Student: How does a binder grip helices covered in charges of both signs, with only a few nonpolar side chains among them? That is the surface offered by this coiled coil domain-containing protein from Pseudomonadota.

The target: MADLEHYKAKLNAQLDEWKADLDKMRAKADSKSADARKEMNESIEALESKLAQGRSKLEELRGASTEAFESMRAGANNAWDSIKEAFDKAKSKF

The starting nanobody: DVQLQESGGGLVQAGGSLRLSCAASGSTSLIASMGWWRQAPGKEREFVARIYDNGGTNLADSVKGRFTISIDSAENTLALQMNRLKPEDTAVYYCFAKAPRKYWGQGTQVTVSS

This is the structural model for those sequences.
């Protein structure tokens, strides 16, 4: 129970950090010319979708029984790895 | 799902002002951004303005200094203040929201006469 709540809290904290990264990316894109901004905005939209997927997955975990949670752990880890990869890839454009 | 309803369009003479509104309902807590796009006859839909969930705004170069985008959090209503309107601003204006899909309103006509 305590380990489970700690795991969910760590996942949520990571989403909050990525949201802060996204907001910095939004500010950087806003400072660019129209041409440079287009590709940056496409990346921002993709990251918005990735964050929404992460938020949805976390809500599923919060609603799950302890038994269902263990079967969901690998899927949650894979989802968070995918979000991290998306943010890491996007950084080169900002 | 998110539902969007625009209002405030109409006919106005060049140099005039209009204020468009867009009421959002449904799953509005998931909205990452809201904004306005417009489509003139025979042209593709083009970006006008956007506001993010952190309050940051982004406007097309053609409307900077003339248009202002804002959101009334108390009424959950997006607004576009359009000043110094030109005939070239004549278009159907569509509200949009990203949550995480894109949702569109049905559009409101703005006609600027010379």

Tutor: It has to pair with those charges or leave them access to water. Every structure and outcome we discuss is computed, and none is measured. Numbering runs sequentially along each chain, without an antibody scheme. At the start, the binder's CDR2 loop meets target K19, D23, R26 and D30, CDR1 touches target E48, and CDR3 lies along target E45, E48, S49 and A52.

Student: What do the binder swaps A32→F, P100→S and K102→R do?

Tutor: A32 in CDR1 rests against target E48. In CDR3, P100 touches target A52 and K102 forms a salt bridge with target E45. The variant ranks far higher and becomes the running best. F32 reaches target K19, L22, E48, L51, A52 and R55, with a backbone hydrogen bond to R26. S100 makes a backbone hydrogen bond to target S49, and R102 keeps the bridge. The ring probably fills a nonpolar patch, though the credit cannot be divided among the swaps.

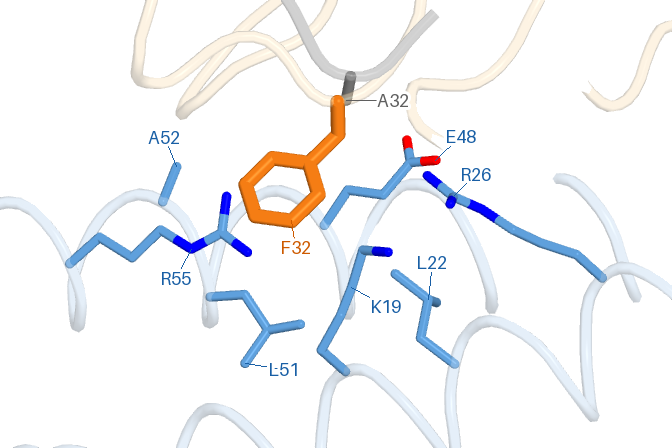
A32→F, old side chain gray and new orange, with target K19, L22, R26, E48, L51, A52 and R55 in blue. Each close-up shows one of several predicted models, with close polar atoms joined by dashes; the text counts only contacts that most of the models share.

Student: How about S29→Y, D53→F and R101→K?

Tutor: S29 grazes target R55 and R101 grazes target S49, while D53 in CDR2 forms salt bridges with target K19 and R26. This design ranks far lower, with no reliable placement on the target. Losing the bridges is a plausible cause.

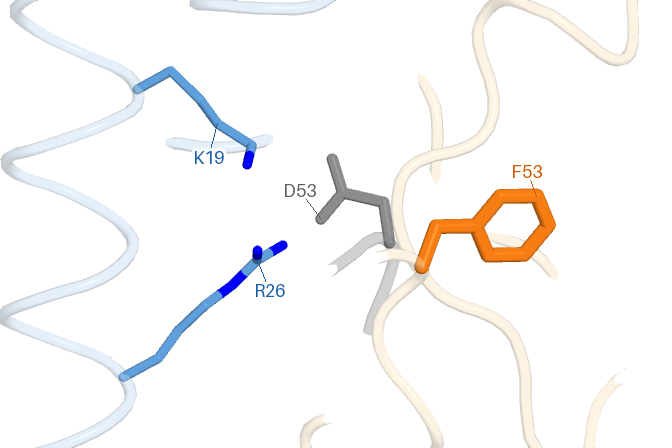
D53→F overlaid on the earlier pose, near target K19 and R26.

Student: And K98→I alone?

Tutor: K98 in CDR3 lies against target E45 and E48, hydrogen bonding to S49 and the E45 backbone. The swap ranks far higher and is carried forward. I98 touches only target E45, but other binder residues gain: L30 meets target S56, S33 hydrogen bonds to target E48, and A99 takes over from S100 the backbone bond to target S49. F32 loses target L22. A compact nonpolar side chain seems to let the loops settle better, even beside acidic residues.

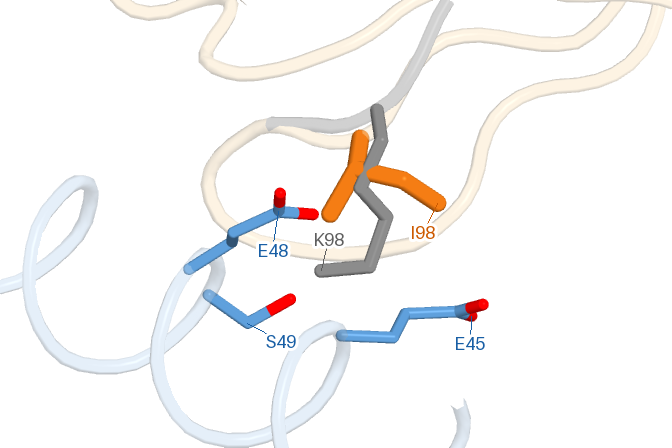
K98→I with target E45, E48 and S49.

Student: What happens with R101→K?

Tutor: R101 only brushes target S49. The ranking is about the same, so the running best keeps arginine. Lysine brushes the same residue, which suggests a peripheral position where either cation serves.

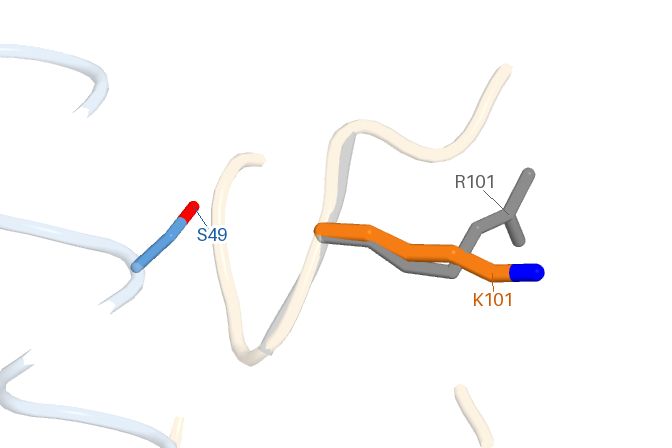
R101→K beside target S49.

Student: The next round combines F32→L, Y52→N and I98→N. How does it fare?

Tutor: F32 covers the patch around target L51, Y52 in CDR2 leans on target R26, and I98 on target E45. Together the swaps rank far lower. L32 keeps the backbone bond but packs against only target E48 and L51. N52 still meets target R26, and N98 hydrogen bonds to target E48. That new bond apparently cannot repay the lost nonpolar surface.

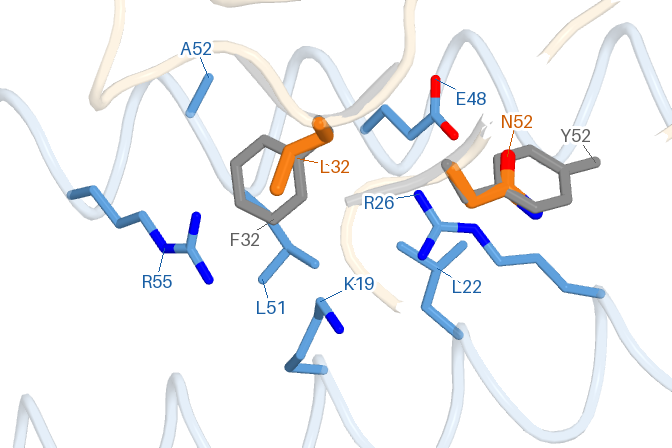
F32→L and Y52→N with target K19, R26, E48, L51 and their neighbors.

Student: What of S29→N, S33→G and I98→M?

Tutor: S29 skims target R55, S33 hydrogen bonds to target E48, and I98 contacts target E45. The result ranks far lower, and its position is uncertain. Glycine removes the bonding hydroxyl, and both it and methionine add flexibility, which may unsettle the loops.

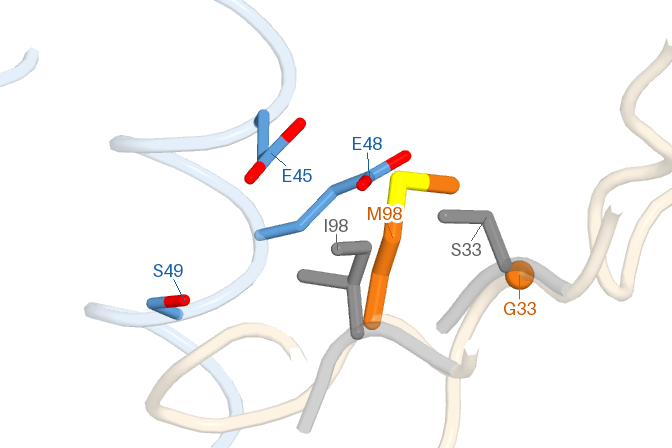
I98→M and S33→G superimposed on the earlier pose, with target E45, E48 and S49.

Student: And F32→I, T57→H and A99→V?

Tutor: F32 fills its patch, T57 lightly touches target D30, and A99 has the backbone bond to target S49. This set ranks far lower. I32 retains its backbone bond, but its packing shrinks to target E48 and L51. H57 stays marginal, and V99 loses its bond, merely grazing target E48, S49 and A52. Either loss could matter.

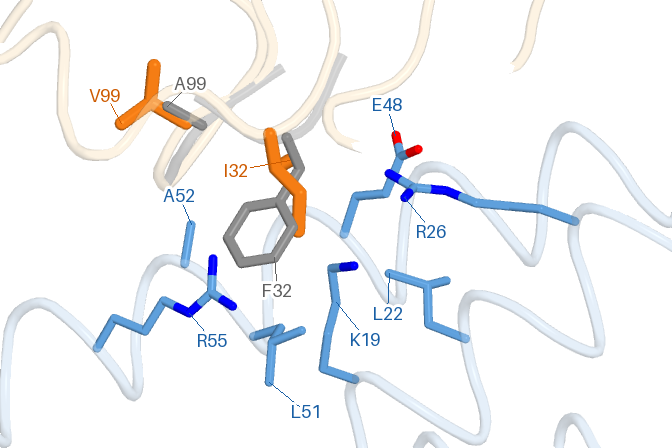
F32→I and A99→V with target residues including R26, E48, L51 and A52.

Student: What does I98→F do?

Tutor: I98 sits against target E45. With phenylalanine, the design ranks far lower. The ring touches target E45 and E48, but the contacts that L30, S33 and A99 gained with isoleucine vanish. F32 regains target L22 and S100 its bond to target S49, much as with K98. I infer that a long or bulky residue here keeps the neighboring loops from seating.

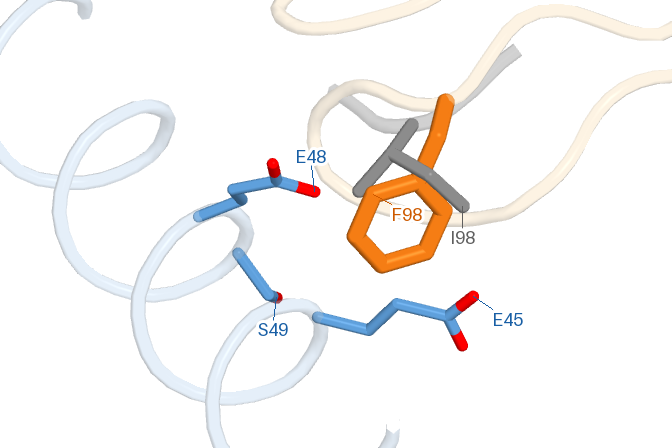
I98→F with target E45, E48 and S49.

Student: How do F32→W, S33→K and R102→Y turn out?

Tutor: F32 lies over target L51 and its neighbors, S33 bonds to target E48, and R102 pairs with target E45. The variant ranks far lower and has no dependable pose. Two enlarged CDR1 residues may crowd the helices, and tyrosine cannot supply the salt bridge.

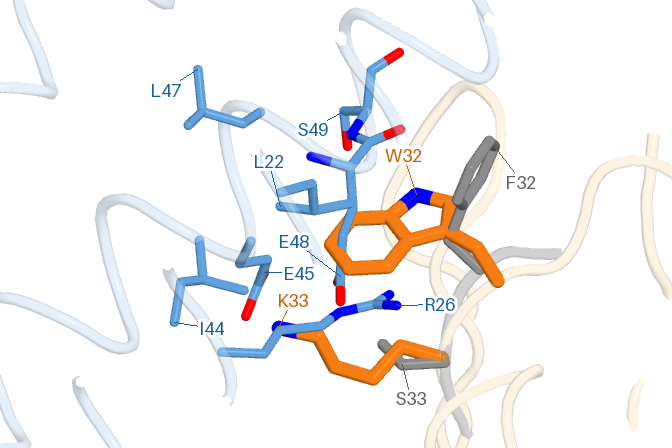
F32→W and S33→K laid onto the earlier pose, near target L22, R26, I44, E45 and E48.

Student: What about D53→I by itself?

Tutor: D53 bridges target K19 and R26, although it also sits near the like charge of target D23. Replacing it ranks far lower, and no trustworthy arrangement emerges. The paired charges appear to be worth much more than any relief from repulsion.

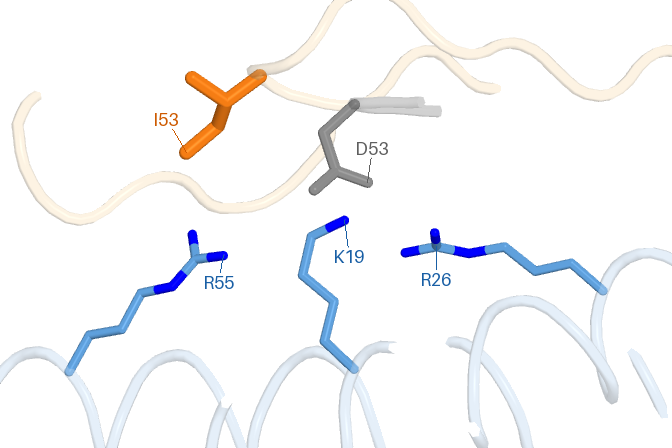
D53→I with target K19, R26 and R55.

Student: And R50→Y, Y52→M and L59→A, all in CDR2?

Tutor: R50 just reaches target N41, Y52 rests on target R26, and L59 has no lasting target contact. This round ranks far lower, leaving the placement unresolved. Losing the ring against arginine may hurt, or the swaps may alter the loop's own shape. The contacts cannot decide.

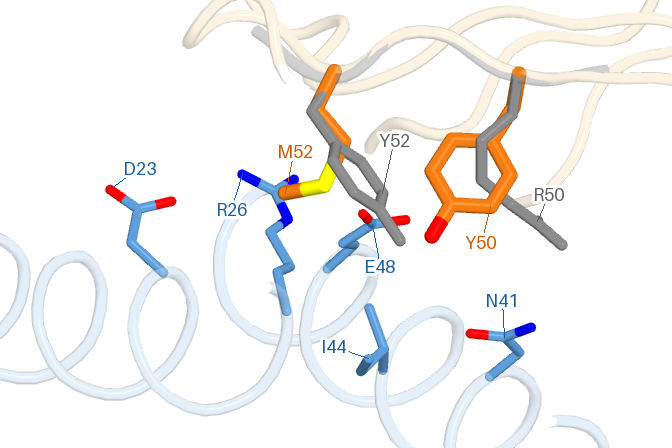
Y52→M and R50→Y overlaid on the earlier pose, with target D23, R26, N41, I44 and E48.

Student: What comes of N54→E, N58→H and S100→K?

Tutor: N54 touches and hydrogen bonds to target D23, N58 grazes target D30, and S100 has a backbone bond to target Q53. The combination ranks far lower. E54 gains a salt bridge with target R26 but puts negative charge beside D23. H58 hydrogen bonds to target D30, and K100 lies against target Q53, with backbone bonds to it and S49. Trading a hydrogen bond for repulsion may outweigh those gains.

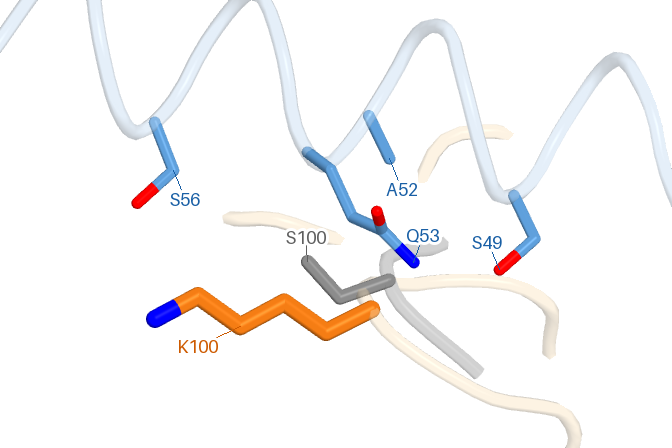
S100→K with target S49, A52, Q53 and S56.

Student: And S100→L alone?

Tutor: S100 meets target Q53 through that backbone bond. Leucine ranks far lower. The binder shifts, and L100 finds no steady partner. A backbone contact can still depend on its side chain, and small, polar serine may support the loop shape that allows it.

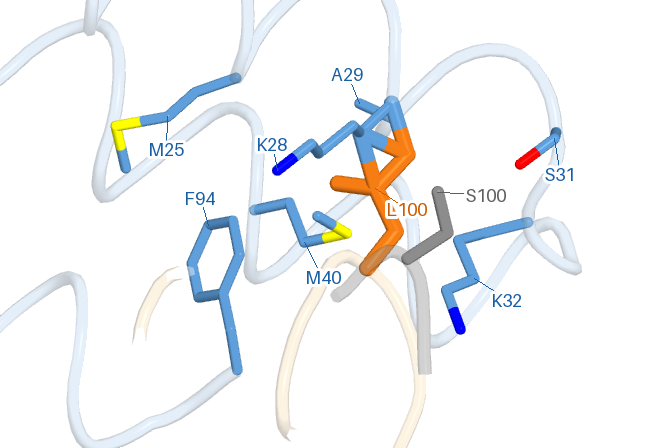
S100→L with the old binder laid onto the new pose, near target M25, K28, A29, S31, K32, M40 and F94.

Student: How about F32→R, T57→Y and N58→K?

Tutor: F32 lies among target K19, L51, A52 and R55, while T57 and N58 hardly reach target D30. The design ranks far lower, without a credible pose. Arginine would put positive charge in a partly nonpolar spot flanked by target cations, a likely but unisolated cause.

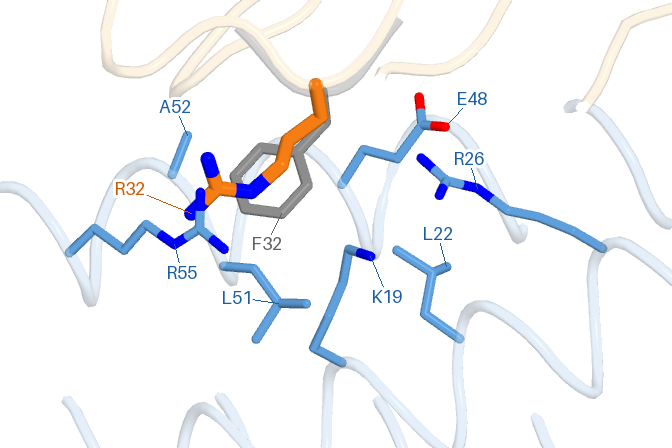
F32→R superimposed on the earlier pose, with target K19, R26, E48, L51 and R55.

Student: What does F32→L do on its own?

Tutor: F32 contacts target K19, E48, L51, A52 and R55. The ranking holds roughly level, and F32 stays. Leucine keeps target K19, E48 and A52 and the backbone bond to R26, so an aromatic ring seems unnecessary. This points to Y52→N, I98→N or the combination as the trouble in the earlier round with leucine.

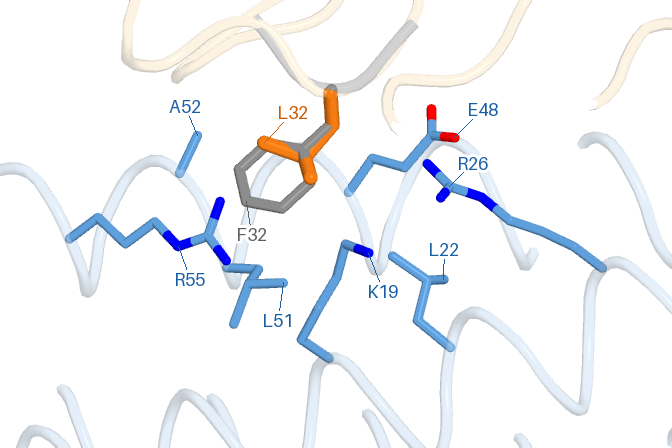
F32→L with target K19, L22, R26, E48, L51, A52 and R55.

Student: And S100→P, R101→E and R102→K?

Tutor: S100 bonds to target Q53, R101 skims target S49, and R102 bridges to target E45. These swaps rank far lower. P100 rests on target A52 and Q53 with a backbone bond to S49, E101 stays peripheral, and K102 keeps the bridge. Some contacts appear elsewhere, including a bridge from D53 to target R55, but L30 leaves target R55 and S56, and F32 loses its backbone bond. Changing CDR3 may therefore disturb CDR1.

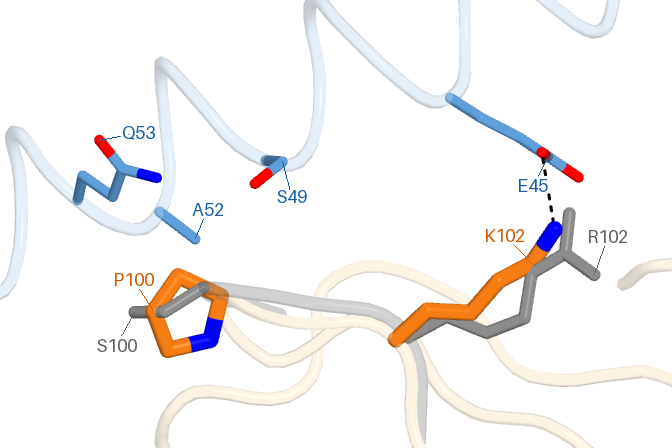
S100→P and R102→K with target E45, S49, A52 and Q53.

Student: What happens with F32→A, S100→P and R101→Q?

Tutor: F32 spans its patch, S100 bonds to target Q53, and R101 brushes target S49. The variant ranks far lower. The pose moves, and A32 keeps only target E48 and the backbone bond to R26. P100 lies against target S49, A52 and Q53, and Q101 remains marginal. L30 loses target R55, and A99 its bond to target S49. Alanine is probably too small, though proline may contribute.

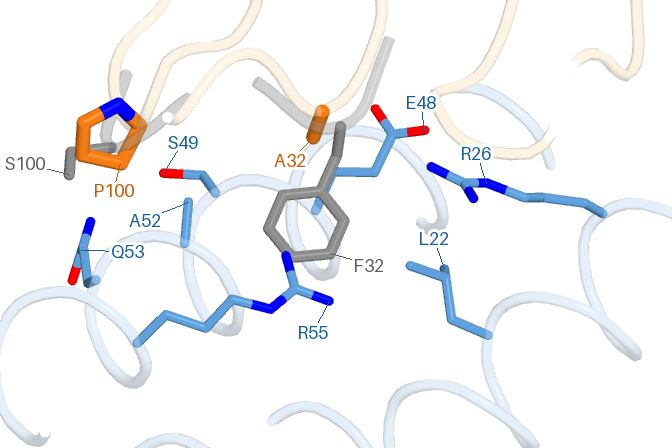
F32→A and S100→P with target L22, R26, E48, S49, A52, Q53 and R55.

Student: How do T28→V, I98→V and R101→K fare?

Tutor: T28 has no stable target contact, I98 touches target E45, and R101 grazes target S49. The rank is essentially unchanged, so the running best stands. Each replacement behaves like its predecessor. Valine's contact with target E45 fits the idea that position 98 suits a compact, branched hydrocarbon.

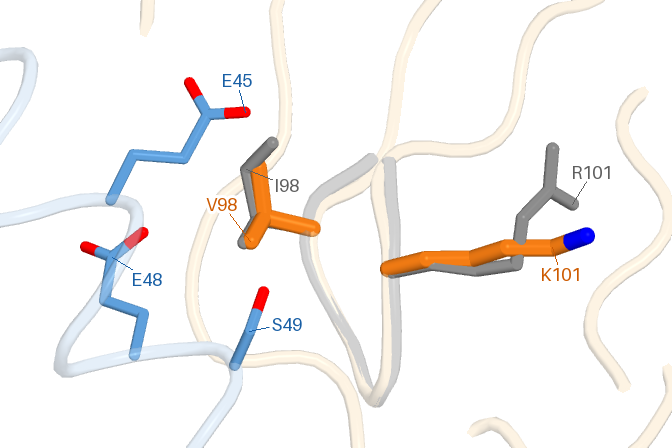
I98→V and R101→K with target E45, E48 and S49.

Student: What about S29→D, D53→Q and I98→K?

Tutor: S29 skims target R55, D53 pairs with target K19 and R26, and I98 meets target E45. This design ranks far lower and cannot be placed with confidence. Glutamine lacks the charge for salt bridges, and lysine has already compared poorly with isoleucine at 98, so both probably contribute.

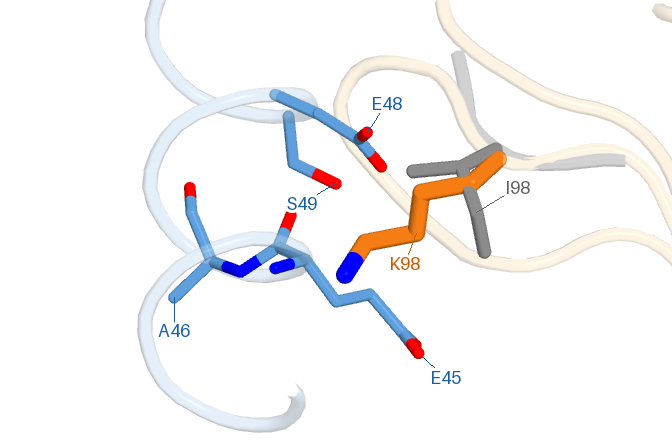
I98→K overlaid on the earlier pose, with target E45, A46, E48 and S49.

Student: Which design is best overall?

Tutor: The one carrying A32→F, K98→I, P100→S and K102→R. It ranks far higher than the start, and its interface is predicted with confidence.

Its sequence: DVQLQESGGGLVQAGGSLRLSCAASGSTSLIFSMGWWRQAPGKEREFVARIYDNGGTNLADSVKGRFTISIDSAENTLALQMNRLKPEDTAVYYCFAIASRRYWGQGTQVTVSS

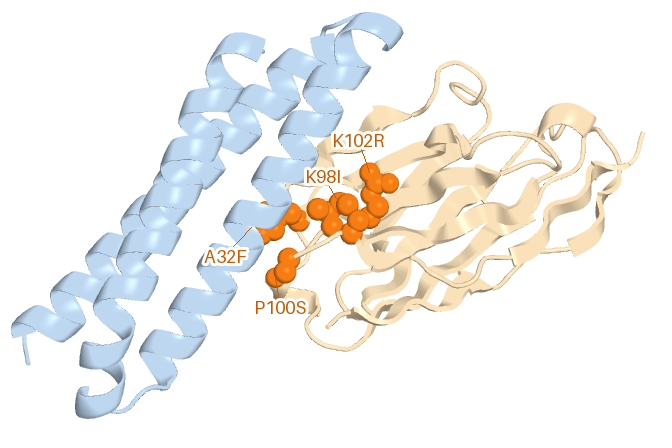
The whole final complex, target pale blue and binder pale orange, with side chains that differ from the start as orange spheres.

Student: So what does this target want from a binder?

Tutor: The predictions favor well-sized nonpolar side chains surrounded by matched polar groups. At binder position 32, phenylalanine or leucine covers the patch around target A52, probably using the hydrocarbon stems of nearby charged residues too. At 98, isoleucine or valine fits against target E45. Position 53 favors aspartate, paired with target K19 and R26, and position 100 favors serine over leucine.

The modelled interface also has L30 against target R55 and S56, Y52 against target R26, and a salt bridge from R102 to target E45. Hydrogen bonds join binder S33, N54 and A99 to target E48, D23 and S49, respectively. None of these positions is tested alone, so their individual worth is less certain.

The predictions most clearly disfavor lysine or phenylalanine at 98, isoleucine at 53 and leucine at 100. Combined swaps also caution against a tiny, charged or oversized residue at 32, and against an acid at 54 beside target D23.